Student: The target is a GST N-terminal domain-containing protein from Actinomycetota: MPKVVLYHAQGCHLCEKARAVLLETGQPFDEVDIAGDPQLEAAYREWLPVVEIDGERAFVYFVDPAAFRRKIAAQS

The starting binder is a nanobody: EVQLVESGGGLVQPGRSLTLSCAASGFTVSKYPMGWYRQAPGKQRELVAAIRNRRTLYADSVKGRFTISRDNAKNSIYLQMNSLRPEDTALYYCAAIDHVRNEIYWGQGTQVTVSS

Backbone model:
């Protein structure tokens, strides 16, 4: 099964939209709040929301549901 | 009124270069995350490159070949595309991310076709 991670932070409305897309697909995913972690802040803050699949960056700012489903199917 | 107008698309041979431009009005490009997305026939829209403040981000498929840049004086962003391949053929969109209004503004796109 593909490992899906959503990187997000408090107050990020686009992160809420990305989360809703992931939930609608039914694919399990982990969430990582980057706030207060200097390494995560440096890597992800400017690009939130970020969705990684199997450790690879798959989506930045916008998650197309059809594109997400296709990527999950290709990496299973 | 927020408006994004892409230009610079065209038909080019593989291995050649092309520069896309996106002129913005109704907002200041330096204050918003901006990016280029593309959509090939029969495929979904995907991120190509993004720029925010002094940082840039690229899709793995274009890294080393494409460069995004911003010209604040012209209120524009650009995409320099080198070593073009047939699989780069797509409609290329400029986007601006408005975190305050929770919106993504899209241009109408400019077509890039890479073929012999």
């Amino acid at each position: 099964m593909p490992k899906v991670v959503l990187y997000h932070a408090q107050g990020c409305h686009l992160c809420e939209k990305a989360r809703a897309v992931l939930l609608e697909t039914g694919q399990p995913f982990d969430e990582v709040d980057i706030a207060g972690d200097p390494q995560l802040e440096a890597a992800y803050r400017e690009w939130l929301p970020v969705v990684e699949i199997d450790g690879e960056r798959a989506f930045v700012y916008f998650v197309d549901p059809a594109a997400f489903r296709r990527k999950i199917a290709a990496q299973s | 009124e927020v408006q994004l107008v892409e230009s610079g698309g065209g038909l080019v041979q593989p291995g050649r270069s092309l520069t896309l431009s996106c002129a913005a009005s109704g907002f200041t490009v330096s204050k918003y995350p901006m990016g280029w997305y593309r959509q090939a026939p029969g495929k979904q829209r995907e991120l190509v490159a993004a720029i925010r403040n002094r940082r840039t981000l690229y899709a793995d498929s274009v890294k080393g070949r494409f460069t995004i840049s911003r010209d604040n004086a012209k209120n524009s962003i650009y995409l320099q595309m080198n070593s073009l391949r047939p699989e780069d053929t797509a409609l290329y969109y400029c986007a601006a991310i408005d975190h305050v209004r929770n919106e993504i503004y899209w241009g109408q796109g400019t077509q890039v076709t890479v073929s012999s």

How does it sit on the target?

Tutor: The structures and binding effects here, however plausible, are computed rather than measured. Numbering is sequential along each chain, not by an antibody scheme.

The binder's CDR2 loop meets the target's Glu46, Trp47 and Arg57. CDR3 lies against the target helix bearing His13, Leu14 and Lys17, and reaches Tyr61 and Phe62. The framework joins in too: binder Tyr37 and Leu47 meet target Val60, and binder Trp106 rests on target Phe62.

Student: In the first trial, can V100Y/N102G out-bind the starting design?

Tutor: Yes, it is predicted to bind far better, and it becomes the current lead. In CDR3, Gly102 gives up asparagine's side-chain contacts with the target helix but keeps the backbone hydrogen bond to target Lys17. Tyr100 grazes target His13, where valine had no steady contact. Binder His99 gains contacts with target Leu48 and Tyr61, and binder Tyr37 with Phe62. Glycine may let the loop settle better, but this trial cannot separate the changes.

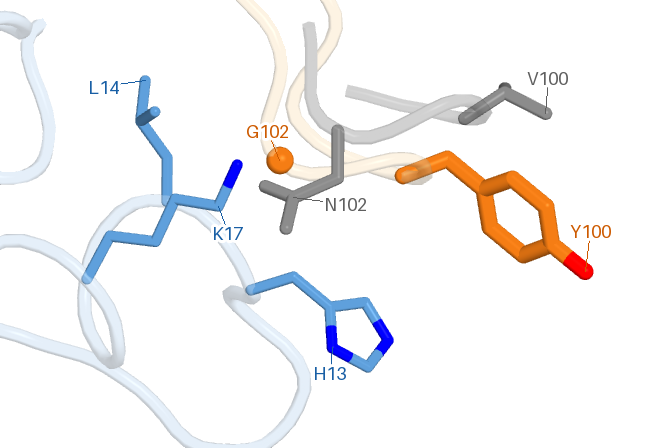
V100Y/N102G, with old side chains gray, new ones orange, and target His13, Leu14 and Lys17 blue. Throughout, dashed lines are the polar contacts of just the one model drawn; some don't hold up in repeat predictions, and the text doesn't count them.

Student: Does Y58S/G102D make the binder stickier?

Tutor: No, it is predicted to be far less sticky. In the lead, the backbones of binder Tyr58 and Gly102 hydrogen-bond to target Arg57 and Lys17, respectively. The variant cannot be placed reliably, so its contacts offer no explanation.

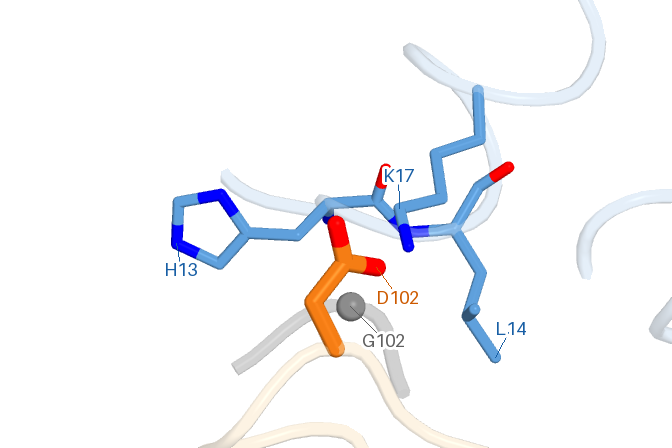
G102D beside target His13, Leu14 and Lys17.

Student: Gain, loss or no change from R55W?

Tutor: A large predicted loss. In CDR2, tryptophan still lies against target Glu46 and Trp47, but arginine's hydrogen bond to the target's Ala42 backbone goes, as does binder Asn53's bond to Glu46. Bulk apparently cannot replace that polar reach.

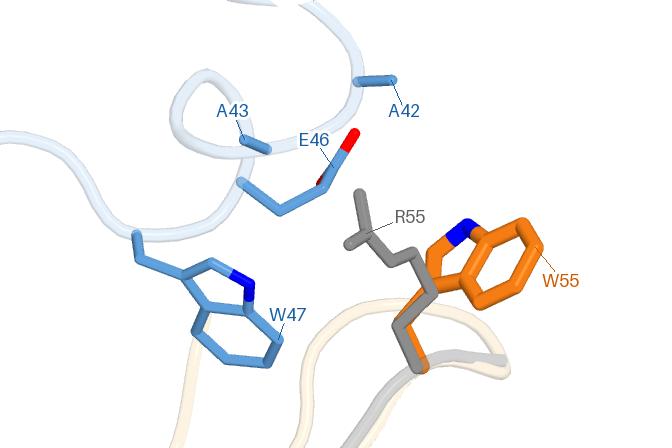
R55W beside target Ala42, Glu46 and Trp47.

Student: Following I104V, how does the binder compare with the current lead?

Tutor: It is expected to bind worse. Ile104 in CDR3 spans target Leu14 and Phe62, whereas valine, one carbon smaller, reaches only Leu14. Binder Gln44 also loses touch with target Asp64. This hydrophobic patch seems to need the longer side chain.

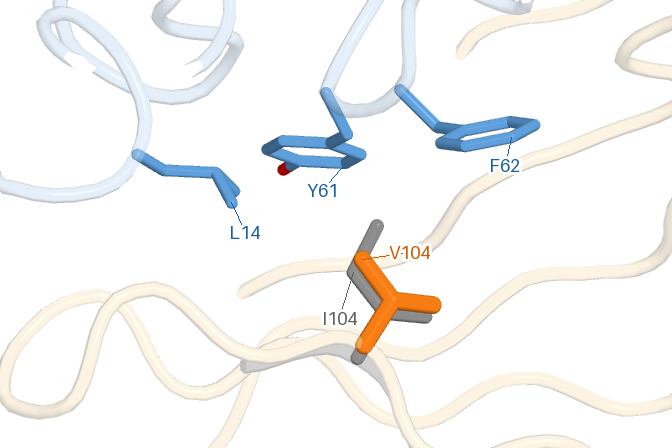
I104V beside target Leu14, Tyr61 and Phe62.

Student: Would N53R tighten or loosen the grip?

Tutor: Likely neither, by the predictions. This CDR2 position trades a hydrogen bond to target Glu46 for a salt bridge, while binder Arg52 loses its bond to the Glu46 backbone. The effects may cancel.

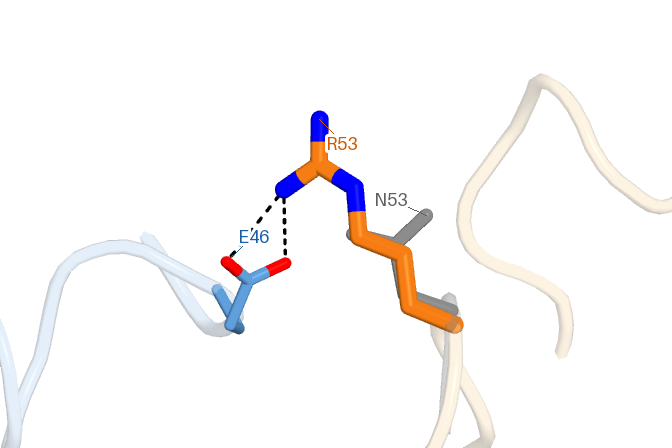
N53R beside target Glu46.

Student: Would R52Y be a step backward?

Tutor: No, in predicted binding it is more like standing still. Tyrosine stays against target Glu46 without arginine's salt bridge or hydrogen bond, and binder Asn53 loses its bond too. However, binder Arg55 takes up a salt bridge to Glu46, and binder His99 gains a backbone bond with target His13, which may compensate.

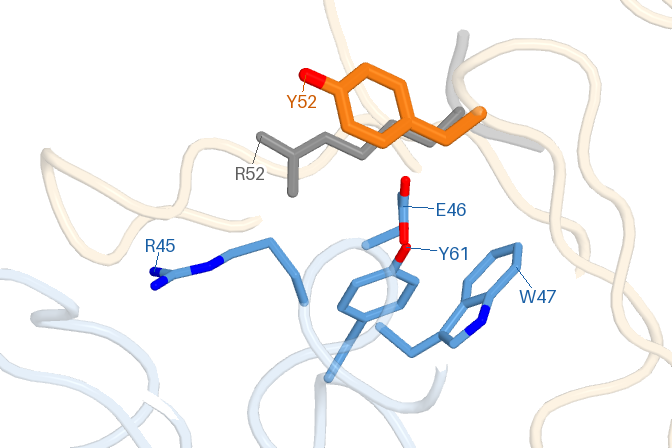
R52Y beside target Arg45, Glu46, Trp47 and Tyr61.

Student: Can T56R/I97T out-bind the current lead?

Tutor: No, it is predicted to fall far short. Position 56 in CDR2 only brushes target Trp47 either way. Thr97 in CDR3 keeps target Tyr61 and adds Leu14, but the framework's Tyr37 and Gln44 lose target Phe62 and Asp64. A hydroxyl may be unwelcome among hydrophobic neighbors, though either change could be responsible.

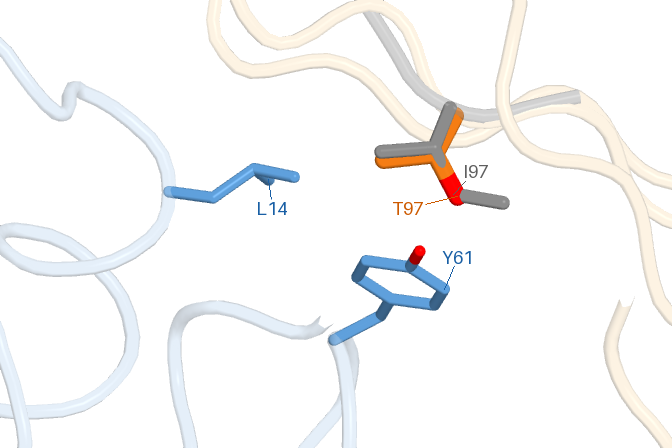
I97T beside target Leu14 and Tyr61.

Student: Does R52Y/L57P make the binder stickier?

Tutor: No, it is computed to be far less sticky, and no dependable bound arrangement emerges. R52Y alone is about neutral, which points to L57P. Leu57 in CDR2 nestles against target Trp47, Arg57 and Val60; proline could remove that packing and distort the backbone.

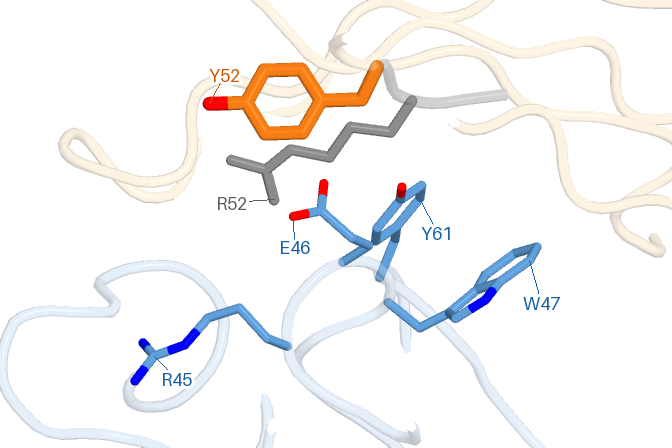
The R52Y change of this pair, beside target Arg45, Glu46, Trp47 and Tyr61.

Student: Gain, loss or no change from R52F?

Tutor: Essentially no change is predicted. Like tyrosine, phenylalanine leans on target Glu46, the polar bonds from binder positions 52 and 53 disappear, and binder Arg55 supplies a salt bridge. Binder His99 adds contacts with target Cys12 and His13. Position 52 seems not to require a charge.

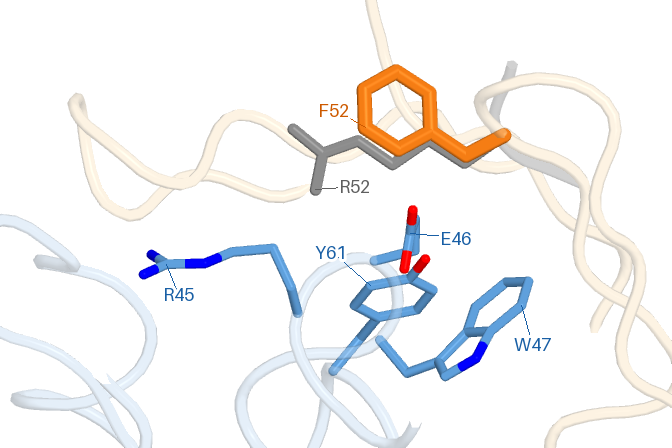
R52F beside target Arg45, Glu46, Trp47 and Tyr61.

Student: How does R55T compare with the current lead?

Tutor: Its modelled binding is worse. Threonine keeps target Trp47 but reaches neither Ala42 nor Glu46, and binder Arg52 loses its bond to the Glu46 backbone. Both a larger and a smaller replacement forfeit the Ala42 hydrogen bond, suggesting that it matters.

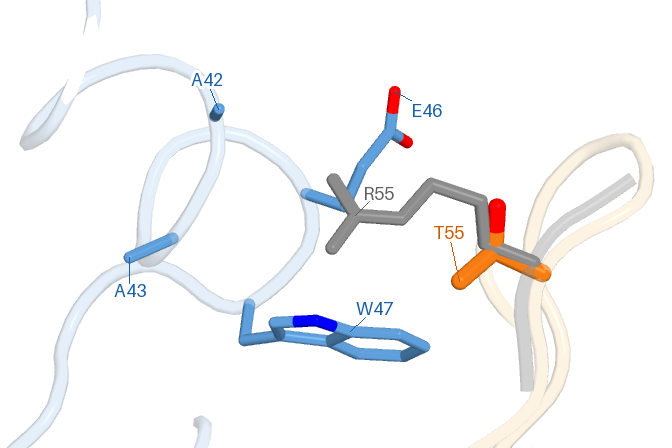
R55T beside target Ala42, Glu46 and Trp47.

Student: Would H99R tighten or loosen the grip?

Tutor: It is predicted to tighten it, so H99R joins V100Y/N102G in the current lead. In CDR3, arginine retains histidine's packing against target Leu14 and Tyr61. It exchanges a hydrogen bond to the target's Leu48 backbone for bonds to the Arg45 and Glu46 backbones, while its own backbone pairs with those of target His13 and Leu14. Binder Arg52 loses its bond to the Glu46 backbone. Arginine's length and hydrogen-bond donors probably let it link both helical patches.

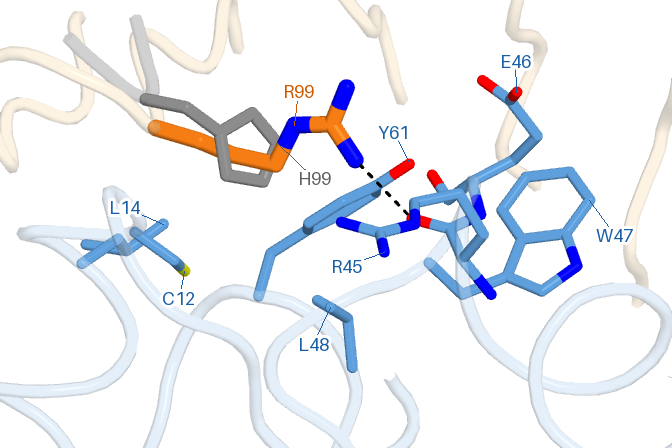
H99R among target Leu14, Arg45, Glu46, Leu48 and Tyr61.

Student: Would A50M be a step backward?

Tutor: Yes, predicted binding worsens greatly. Ala50 in CDR2 sits against target Trp47. Methionine meets target Tyr61 instead, and binder Arg99 loses its bond to the Glu46 backbone. There may be room for only a small side chain.

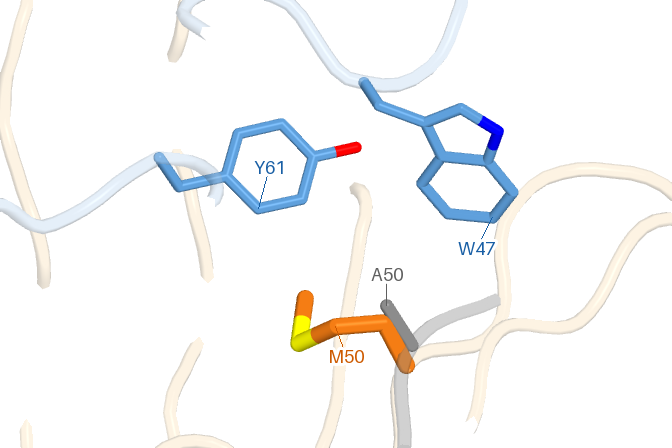
A50M beside target Trp47 and Tyr61.

Student: Can L57W/Y58W out-bind the current lead?

Tutor: No, it falls far short in the predictions, with no trustworthy placement. In the lead, binder Leu57 touches target Trp47 and Arg57, and binder Tyr58's backbone bonds to that arginine. Bulky rings might crowd this stretch, but neither change is isolated.

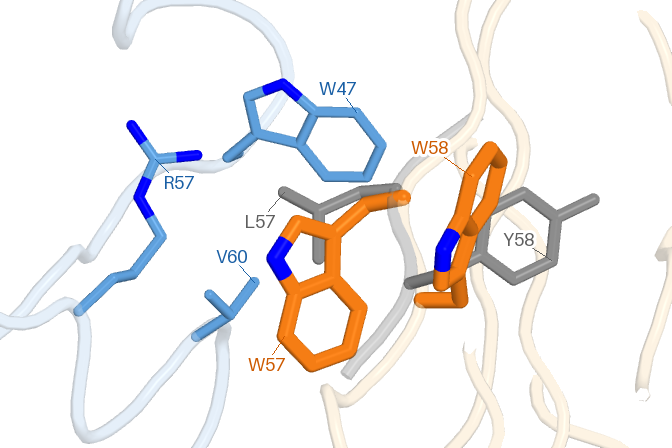
L57W/Y58W beside target Trp47, Arg57 and Val60.

Student: Does G102S make the binder stickier?

Tutor: No, it is expected to be far less sticky. Serine keeps the backbone bond to target Lys17 and even adds packing there. Yet binder Arg99 loses its backbone pairing with target His13 and Leu14, and binder Tyr37 loses Phe62. Even a small side chain seems to unseat the loop.

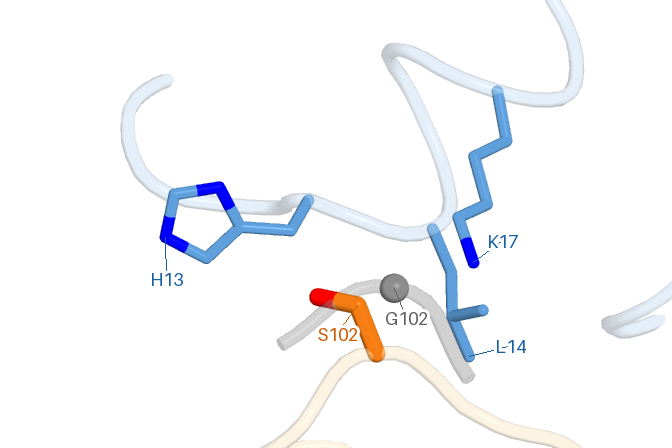
G102S beside target His13, Leu14 and Lys17.

Student: Gain, loss or no change from L57E?

Tutor: A large computed loss. Glutamate still touches target Trp47 and forms a salt bridge with target Arg57, but binder Tyr58's backbone bond to that arginine goes. The charge pair apparently cannot repay losing this bond and leucine's hydrophobic surface.

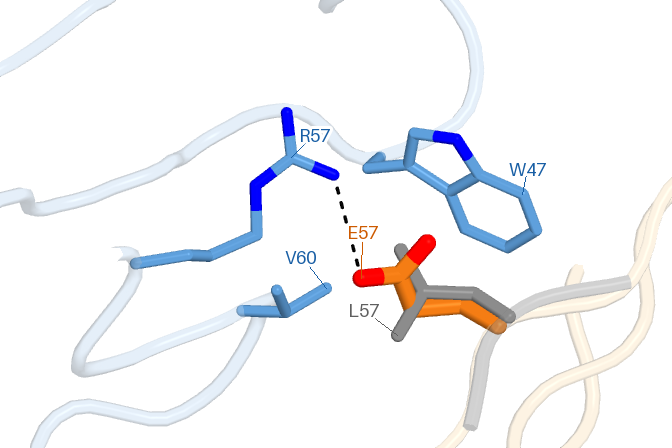
L57E beside target Trp47, Arg57 and Val60.

Student: Following Y100F, how does binding compare with the current lead?

Tutor: It is predicted to be comparable, and the lead keeps Tyr100. Either ring only skims target Gly11 and His13, so the hydroxyl looks dispensable.

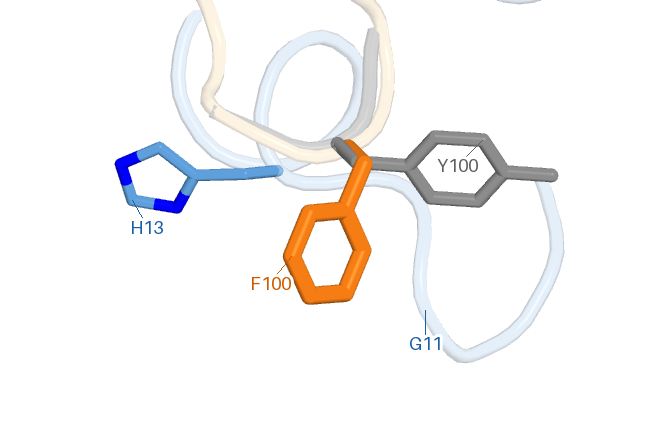
Y100F beside target Gly11 and His13.

Student: Would G102W tighten or loosen the grip?

Tutor: Loosen it greatly, according to the prediction. Glycine's backbone bonds to target Lys17, while tryptophan yields no reliable complex to inspect. That fits a position needing glycine's smallness or flexibility.

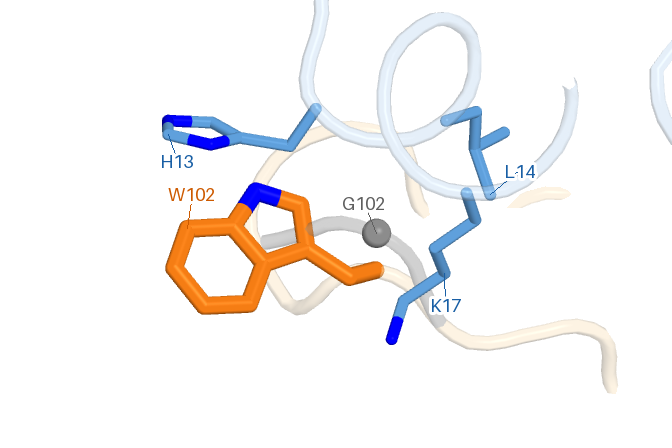
G102W beside target His13, Leu14 and Lys17.

Student: Would Y100V/R101T be a step backward?

Tutor: Yes, modelled binding worsens sharply. Both CDR3 positions touch the target only lightly, around His13, before and after. Elsewhere, binder Arg99 loses its backbone pairing with target His13 and Leu14, binder Tyr58 loses its bond to target Arg57, and binder Asp60 approaches the like-charged target Glu56. Contacts gained by binder Arg52 and Ile97 seem not to compensate. The replaced residues may support the loop's shape, though their separate roles are unresolved.

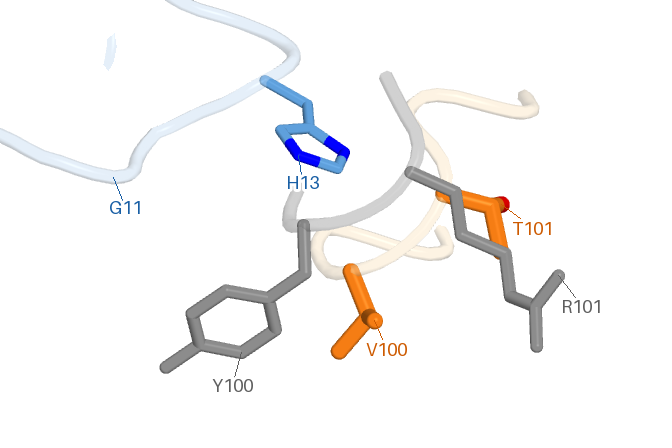
Y100V/R101T beside target Gly11 and His13.

Student: Which design ranks best overall?

Tutor: The one carrying H99R/V100Y/N102G, predicted to bind far better than the start, with a confidently modelled interface: EVQLVESGGGLVQPGRSLTLSCAASGFTVSKYPMGWYRQAPGKQRELVAAIRNRRTLYADSVKGRFTISRDNAKNSIYLQMNSLRPEDTALYYCAAIDRYRGEIYWGQGTQVTVSS

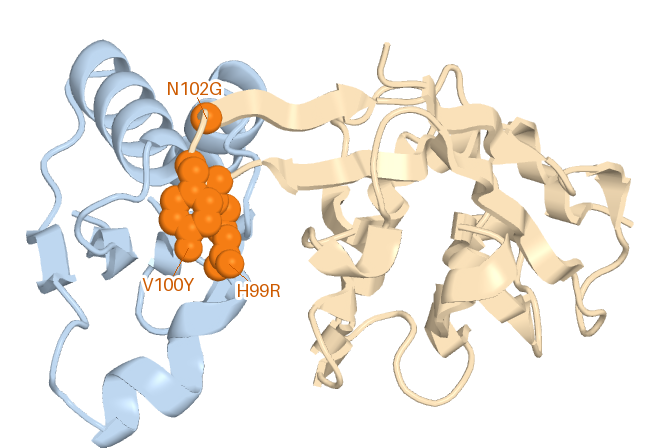
The final complex, with the target pale blue, the binder pale orange and the H99R/V100Y/N102G changes as orange spheres.

Student: What does this target want from a binder?

Tutor: The predictions favor a CDR3 whose backbone bonds closely to the target's His13 to Lys17 helix. On the binder, that means Arg99 reaching across to target Arg45 and Glu46, glycine at 102, and Ile104 spanning target Leu14 and Phe62. Tyrosine and phenylalanine serve about equally at 100.

In CDR2, they favor small Ala50 and hydrophobic Leu57 against target Trp47, Arg55 bonding to target Ala42, and Tyr58's backbone bonding to target Arg57. Position 52 accepts arginine, tyrosine or phenylalanine, and 53 asparagine or arginine. The framework contacts with target Val60 and Phe62 persist, though no trial changes those binder residues.

They disfavor a side chain at 102, bulk at 50, a shorter residue at 104, replacing Arg55, and glutamate or probably proline at 57. Above all, they warn against adding a local contact at the expense of the backbone hydrogen bonds around it.